# Antibody mutations against a BrnT family toxin

The target was a BrnT family toxin with this sequence: MEYEWDEAKRLSNIEKHRVDLLDALLMFESWVFTELDDRFDYGEARFRSTGMVDGVCYVLIHAERDGRKRLISAWRGGRRDQRKYQAGYARRDQSDER

The starting antibody Fv, numbered sequentially along each chain, was: VH: QVQLQESGPGLVAPSQSLSITCTVSGFSRTFYNINWVRQPPGKGLEWLGMINYNDEKEYNSALKSRLSISKDNSKSQVFLKMNSLHTDDTARYYCARTRDSTMAYWGQGTTLTVSS VL: DIVLTQSPASLSASVGETVTITCRASGNIEFTLAWYQQKQGKSPQLLVYYADDLADGVPSRFSGSGSGTQYSLKINSLQPEDFGSYYCQHYFIQPYTFGGGTKLEIK

Here is the predicted structure of the unmutated complex.
């Protein structure tokens, strides 16, 4: 998978959320729960992925463009995000989606 | 503001087909998921199916042989079709847009009466 | 398909009382439960999602709880505008389903 990002946005994400987009993207090395980010009108399809990196839950907003994953923002997931991840993971076991 | 409006035929004879249109406005693009729900008079809500932004679909198991959901992104319209109607299909039909995996925005619904 | 069994089917209560409505799922739905309110003649409105999160604008007298297969909606200090019907709905795995509903009437 190829990734891209806006460097100014990456640096502001570190300042605002104490999370580097490049660290958060490591969630895609394991199973992630991905959903349409439909809370705002972005003018493009955006997705919210919830995943784990070394036991830490992250949320990552991204878009797909020309086969590349554009990283937009990321933060540490809270209790709600951890439930969301667990529900998706449990669903996967029942449906054999591998 | 997100708005949904259903429109349909109102009255249909048994064995005929239903087509209901959901028009979505107040959202600048077509990146949304739409559910269809019906409610017979005096009864509860019944989920009929959904179409997501990438045209994936799912249907109520008991009704799926009679249901079809499609969309026209250029008009921001989603269509529910149901074949082989019978009087038990008399209900108010709603479309609803998903937010955070739940039906956060609902139309006012349109009533279908199936009667000879 | 996951079946939601909602109880009671109907309930009478007075303004100021506290009521609890329950929703039992036929399988573990991992907090993926929503509650909707429907007033007479109106469309449903989302109250609670992910079992215990209030939707925007919902008064704090509403609360959701539960896990696994057992979930509840509690309404503290009922107000006149709270009377109507309540539905639980799961979104764990498609197809989605609703509970049978609870009609909350003024005593």

All structures and outcomes here are computed predictions, untested by experiment.

## The light chain and the target's helix

We began with light-chain Glu30 to Tyr, in CDR-L1, where the glutamate lay against target Ala87 and Ala90. The predicted outcome was a gain of affinity, and this became the current lead. Tyrosine kept both contacts and reached target Gln86. A ring probably suited those small, nonpolar alanines better than a charge did.

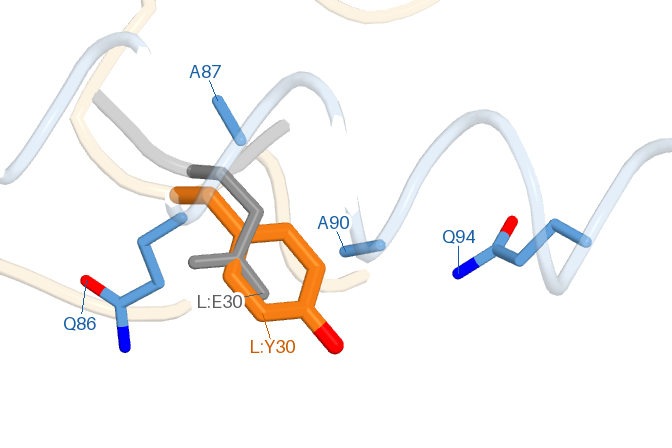
Light-chain Glu30 to Tyr near target Gln86, Ala87 and Ala90, with the old side chain gray, the new one orange and the target's residues blue. Here and below, any dashes link polar atoms that lie close in one sampled model; a bond that most other predictions lack is treated as absent in the text.

Next came light-chain Ile93 to Asp, at a CDR-L3 position resting on target Arg91. The mutation seemed inconsequential for predicted binding and was not kept. Aspartate touched the same arginine but formed no salt bridge.

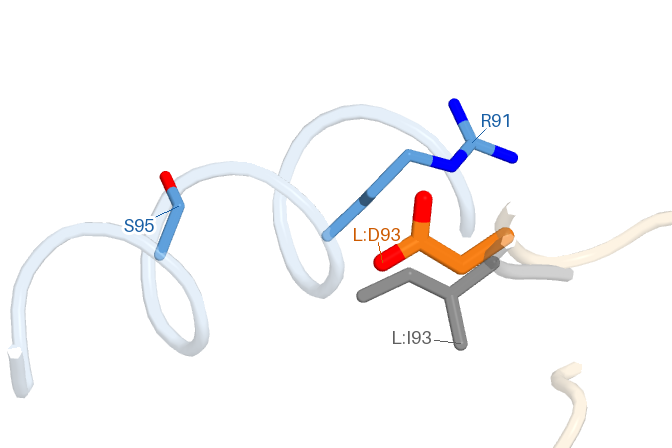
Light-chain Ile93 to Asp beside target Arg91 and Ser95.

## Aromatic residues across both chains

The third step combined heavy-chain Phe27 to Glu, Phe31 to Arg and Tyr53 to Ser. Phe27 had touched target Phe40 and Asp41, Phe31 the target loop from Gly43 to Ala45, and Tyr53 target Leu36 and Phe47. Swapping these in left a far weaker predicted binder, so the current lead stood. Glu27 and Ser53 had no lasting contacts, Arg31 shifted to target Leu36 and Asp38, and hydrogen bonds to target Asp38 and Asp41 vanished. Removing three rings probably cost too much packing.

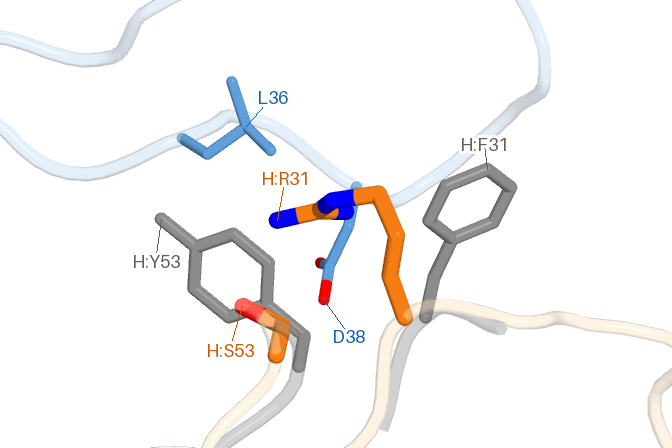
Heavy-chain Phe31 to Arg and Tyr53 to Ser near target Leu36 and Asp38, with the old binder laid onto the new pose.

We then tried heavy-chain Tyr32 to Ile and Tyr53 to Arg, with light-chain Tyr49 to Ile. Tyr32 had grazed target Leu36, Tyr53 had covered target Leu36 and Phe47, and Tyr49, a framework residue, had lain against target Arg80 and hydrogen-bonded to it. Together they yielded a much looser binder in the model and were dropped. Ile32 lost touch, Arg53 kept only Leu36, and Ile49, lacking a hydroxyl, merely brushed Arg80. Losses in both chains probably contributed.

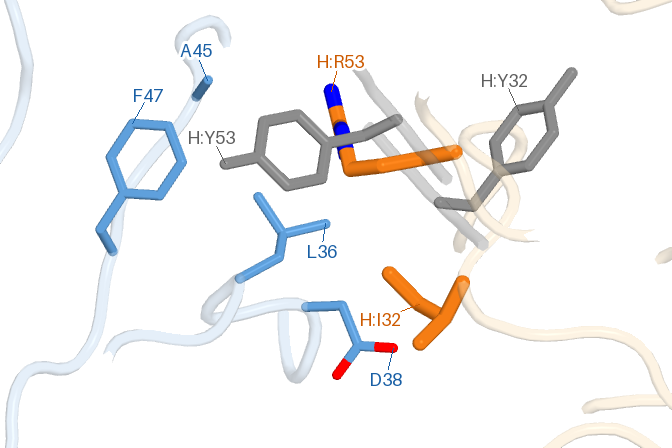
Heavy-chain Tyr53 to Arg and Tyr32 to Ile near target Leu36, Asp38 and Phe47.

Step five joined heavy-chain Phe27 to Val and Asp100 to Leu with light-chain Tyr30 to Val. The rings had touched the target's loop and helix respectively, while Asp100, in CDR-H3, formed salt bridges with target Arg48 and Lys84. The prediction was a large loss of affinity, and we moved on without them. The model could not place this variant reliably, so blaming lost charge pairing or packing would be conjecture.

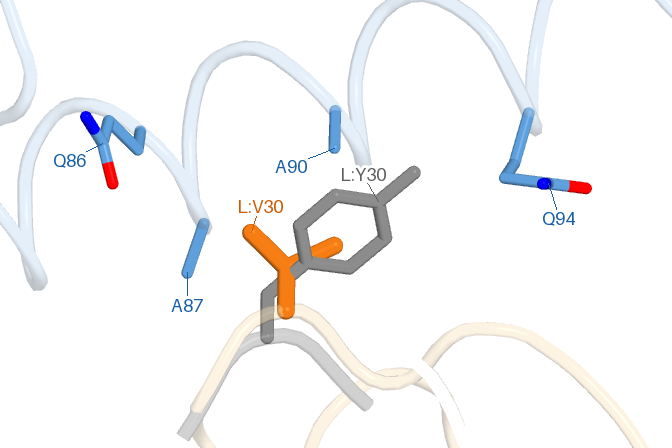
Light-chain Tyr30 to Val near target Gln86, Ala87 and Ala90.

Then came heavy-chain Phe27 to Asn and Asn33 to Tyr, with light-chain Phe92 to Val. Phe27 had met target Phe40 and Asp41, Asn33 had skimmed target Leu36, and Phe92 had spanned target Ala87, Ala90, Arg91 and Gln94. The combination appeared highly unfavorable to predicted binding and was discarded. Again the pose was uncertain, leaving no contacts to explain the result.

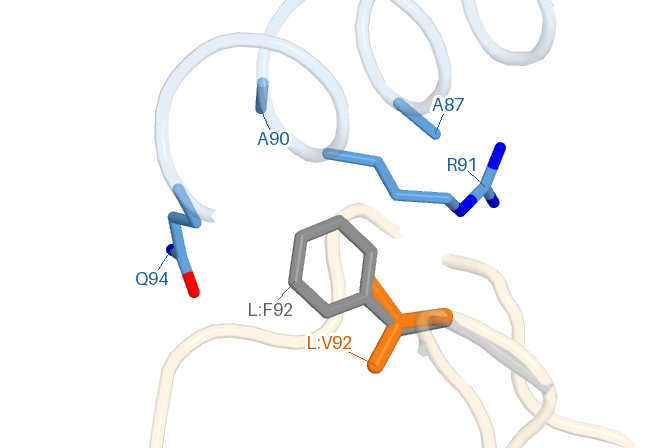
Light-chain Phe92 to Val near target Ala87, Ala90, Arg91 and Gln94, with the variant laid onto the earlier pose.

Step seven brought heavy-chain Phe31 to Gln, with light-chain Tyr30 to Leu and Asp52 to Glu. The rings had covered target Gly43 to Ala45 and the helical alanines, and Asp52 had paired with target Arg79 and Arg83. These swaps left a weaker predicted binder and were set aside. Gln31 retained only target Ala45, Leu30 only Ala87, and Glu52 only Arg83. Even with the acid's charge preserved, the fit apparently suffered.

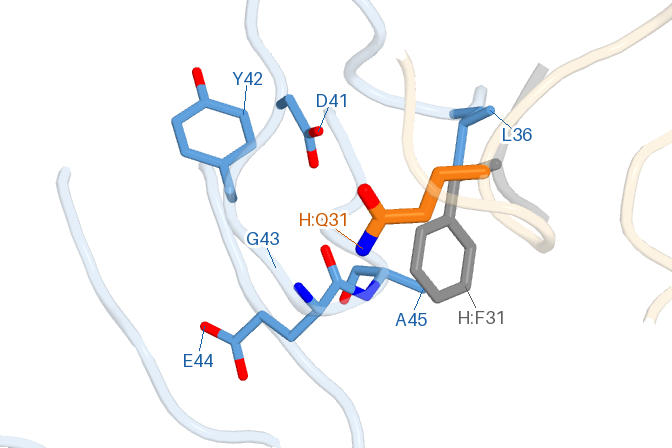
Heavy-chain Phe31 to Gln beside target Gly43, Glu44 and Ala45.

## The heavy chain and the target's loop

We turned to heavy-chain Thr30 to Ala, Phe31 to Tyr and Arg99 to Tyr. Thr30 had no lasting contact, Phe31 lay along target Gly43 to Ala45, and Arg99 only grazed target Asp38 and Arg39. Applied together, they yielded a tighter predicted binder, which became the current lead. Ala30 stayed clear of the target, Tyr31 held target Glu44 and Ala45, and Tyr99 settled against Asp38 and Arg39. That added packing may have helped, though no mutation was isolated here.

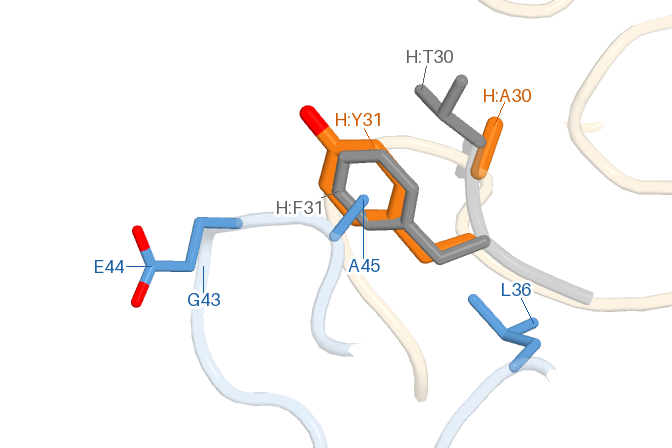
Heavy-chain Phe31 to Tyr and Thr30 to Ala near target Gly43, Glu44 and Ala45.

Heavy-chain Thr98 to Asn then changed a residue that hydrogen-bonded to target Asp38. The predicted outcome was essentially no change in affinity, and threonine stayed. Asparagine hardly reached Asp38, suggesting that the bond was dispensable.

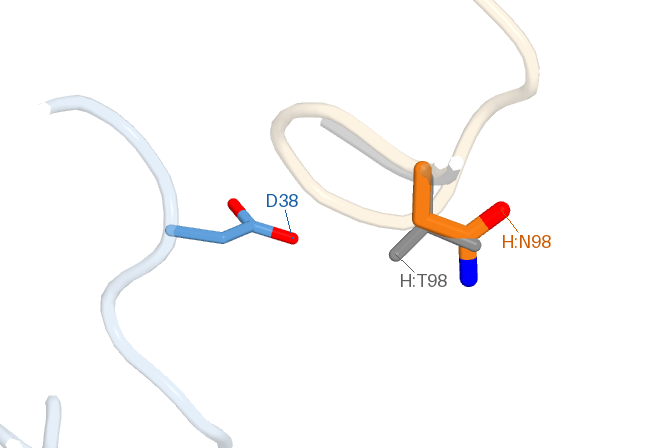
Heavy-chain Thr98 to Asn beside target Asp38.

Heavy-chain Tyr31 to Phe reversed an earlier mutation, at the ring touching target Glu44 and Ala45. It seemed to matter little to predicted binding, so tyrosine remained. Phenylalanine covered target Gly43 as well. Either ring evidently served, which pointed to heavy-chain Tyr99 or Ala30 as the source of the earlier gain.

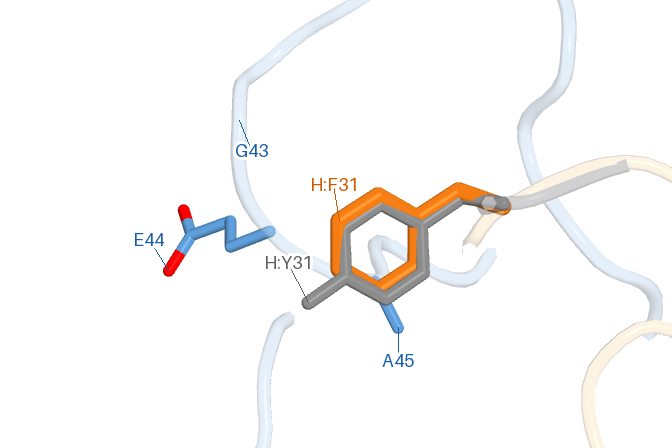
Heavy-chain Tyr31 to Phe beside target Gly43, Glu44 and Ala45.

## The helix face and its charges

Step eleven combined heavy-chain Ser28 to Glu with light-chain Phe31 to Tyr and Phe92 to Val. Ser28 had hydrogen-bonded to target Asp41 through backbone and side chain, Phe31 had rested on target Arg83, and Phe92 had stretched from target Ala87 to Gln94. The swaps left a far weaker binder by prediction and were rejected. Tyr31 kept its contact, but Glu28 retained only the backbone bond, and Val92 touched only target Arg91. Lost helix coverage and an acid placed beside Asp41 were both plausible causes.

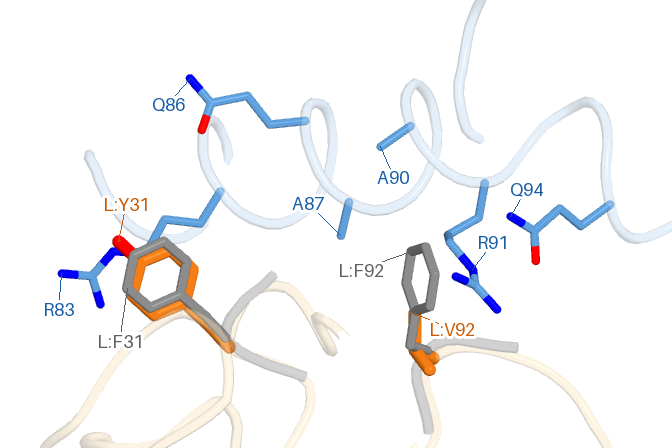
Light-chain Phe92 to Val and Phe31 to Tyr near target Arg83, Ala87, Ala90 and Arg91.

Next were heavy-chain Ser101 to Asn and light-chain Tyr30 to Gly and Asp52 to Arg. Ser101 had hydrogen-bonded to target Glu35, Tyr30 had covered target Ala87 and Ala90, and Asp52 had bridged target Arg79 and Arg83. This set yielded a much looser predicted binder and went no further. No trustworthy pose emerged, though an arginine facing two arginines would be expected to repel them.

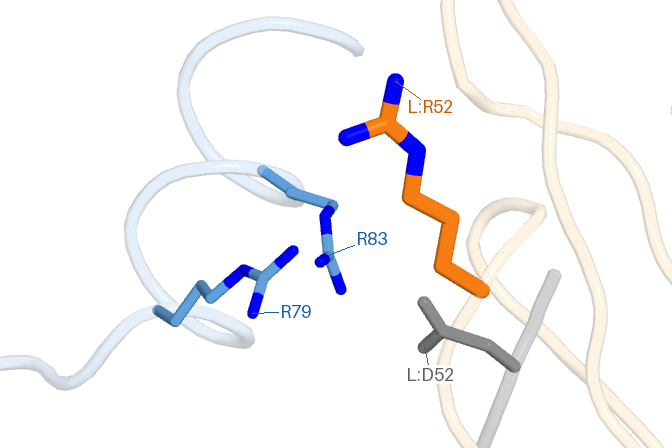
Light-chain Asp52 to Arg beside target Arg79 and Arg83.

We followed with heavy-chain Asn33 to His and Thr98 to Asn, plus light-chain Ile93 to Asn. The old residues had, respectively, grazed target Leu36, hydrogen-bonded to target Asp38 and leaned on target Arg91. Predicted affinity was about unchanged, and the current lead stood. His33 pressed closer to Leu36 while both asparagines made only glancing contact, so small gains and losses may have cancelled.

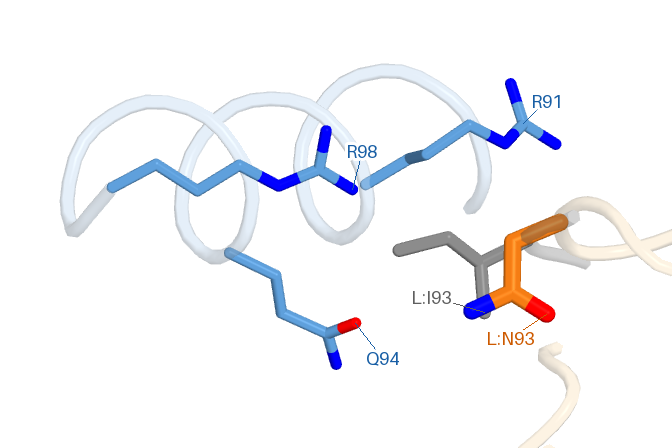
Light-chain Ile93 to Asn near target Arg91 and Gln94.

Heavy-chain Asp100 to Arg came alone. The aspartate had sat near target Glu35, a like charge, but formed salt bridges with target Arg80 and Lys84. The reversal appeared strongly unfavorable to predicted binding and was not kept. Arginine preserved the backbone hydrogen bond to target Asp38 but lost both bridges, and light-chain Tyr49 and Tyr50 lost hold of Arg80. Pairing with this basic patch probably outweighed any repulsion from Glu35.

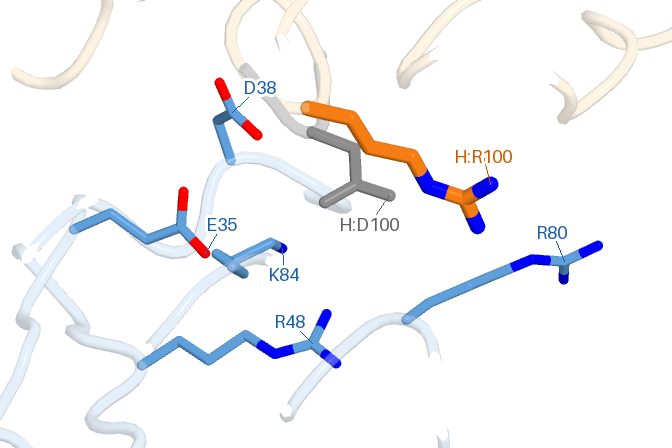
Heavy-chain Asp100 to Arg among target Glu35, Asp38, Arg48, Arg80 and Lys84.

## CDR-H1 and the third loops

Step fifteen joined heavy-chain Arg29 to Leu, Tyr32 to Phe and Thr98 to Asn. Arg29 had no lasting contact, Tyr32 brushed target Leu36, and Thr98 hydrogen-bonded to target Asp38. Swapping them in gave a stronger predicted binder, now the current lead. Leu29 stayed off the target and Asn98 hardly touched it, but Phe32 lay against target Asp38 and Asp41. Heavy-chain Tyr31 gained a hydrogen bond to the backbone of target Gly43, while heavy-chain Phe27 lost its contacts. Since Asn98 alone had been neutral, a repacking of CDR-H1 was the likelier explanation.

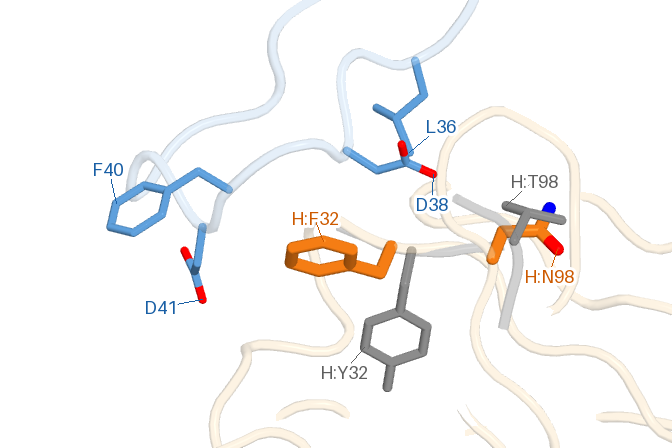
Heavy-chain Tyr32 to Phe and Thr98 to Asn near target Leu36, Asp38 and Asp41.

We then tried heavy-chain Ser101 to Gly with light-chain Ile93 to Asp and Gln94 to Phe. Ser101 had hydrogen-bonded to target Glu35, Ile93 had skimmed target Arg91 and Gln94, and the light-chain glutamine had no stable partner. They yielded a predicted binder equivalent to the current lead, which we retained. Asp93 lay against Arg91, while Gly101 and Phe94 made no lasting contact, so the serine's bond seemed expendable.

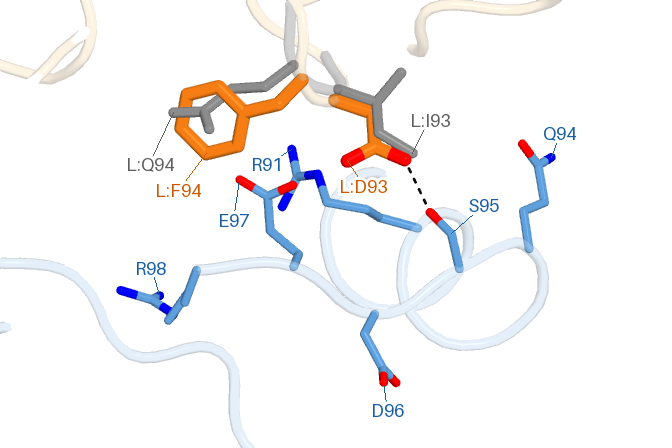
Light-chain Ile93 to Asp and Gln94 to Phe near target Arg91, Gln94 and Ser95.

Light-chain Ile93 to Asp and Gln94 to Phe returned alongside heavy-chain Thr102 to Val. Of the old residues, only Ile93 had reached the target, and lightly. The prediction was no real change in affinity, so none was adopted. Asp93 again met target Arg91, while the nonpolar replacements apparently found nothing to pack against.

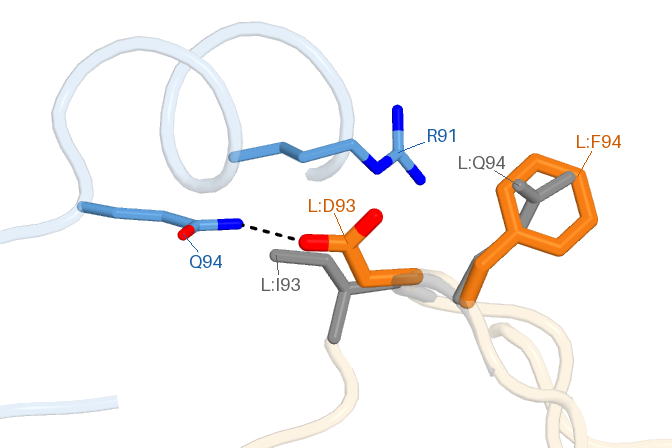
Light-chain Ile93 to Asp and Gln94 to Phe beside target Arg91 and Gln94.

## What this target wants

The best design came from step fifteen, with a confidently modelled interface and far better predicted binding than the start. It carried light-chain Tyr30 and heavy-chain Leu29, Ala30, Tyr31, Phe32, Asn98 and Tyr99.

Its sequence was: VH: QVQLQESGPGLVAPSQSLSITCTVSGFSLAYFNINWVRQPPGKGLEWLGMINYNDEKEYNSALKSRLSISKDNSKSQVFLKMNSLHTDDTARYYCARNYDSTMAYWGQGTTLTVSS VL: DIVLTQSPASLSASVGETVTITCRASGNIYFTLAWYQQKQGKSPQLLVYYADDLADGVPSRFSGSGSGTQYSLKINSLQPEDFGSYYCQHYFIQPYTFGGGTKLEIK

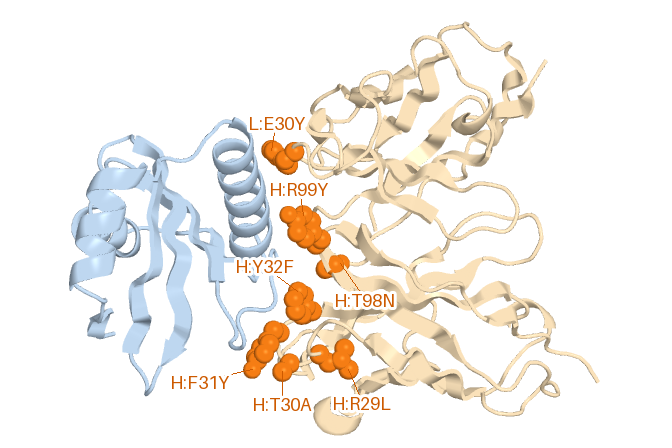
The final complex, with the target pale blue, the binder pale orange and side chains differing from the start as orange spheres.

The predictions favored aromatic rings on two surfaces. Heavy-chain positions 31, 32, 53 and 99 covered the target's loop from Asp38 to Ala45 and its neighbors Leu36 and Phe47. Light-chain Tyr30 and Phe92 covered the target's helix around Ala87 and Ala90, with light-chain Phe31, Tyr49 and Tyr50 against its basic residues.

They also favored aspartates facing that basic patch: heavy-chain Asp100 toward target Arg48, Arg80 and Lys84, and light-chain Asp52 toward target Arg79 and Arg83. Heavy-chain positions 98 and 102 and light-chain positions 93 and 94 tolerated the changes tried.

The model argued against positive charge facing the basic patch, most clearly at heavy-chain position 100. It also disfavored trading the contacting rings for nonaromatic side chains, though those mutations always came in groups, leaving each ring's share uncertain.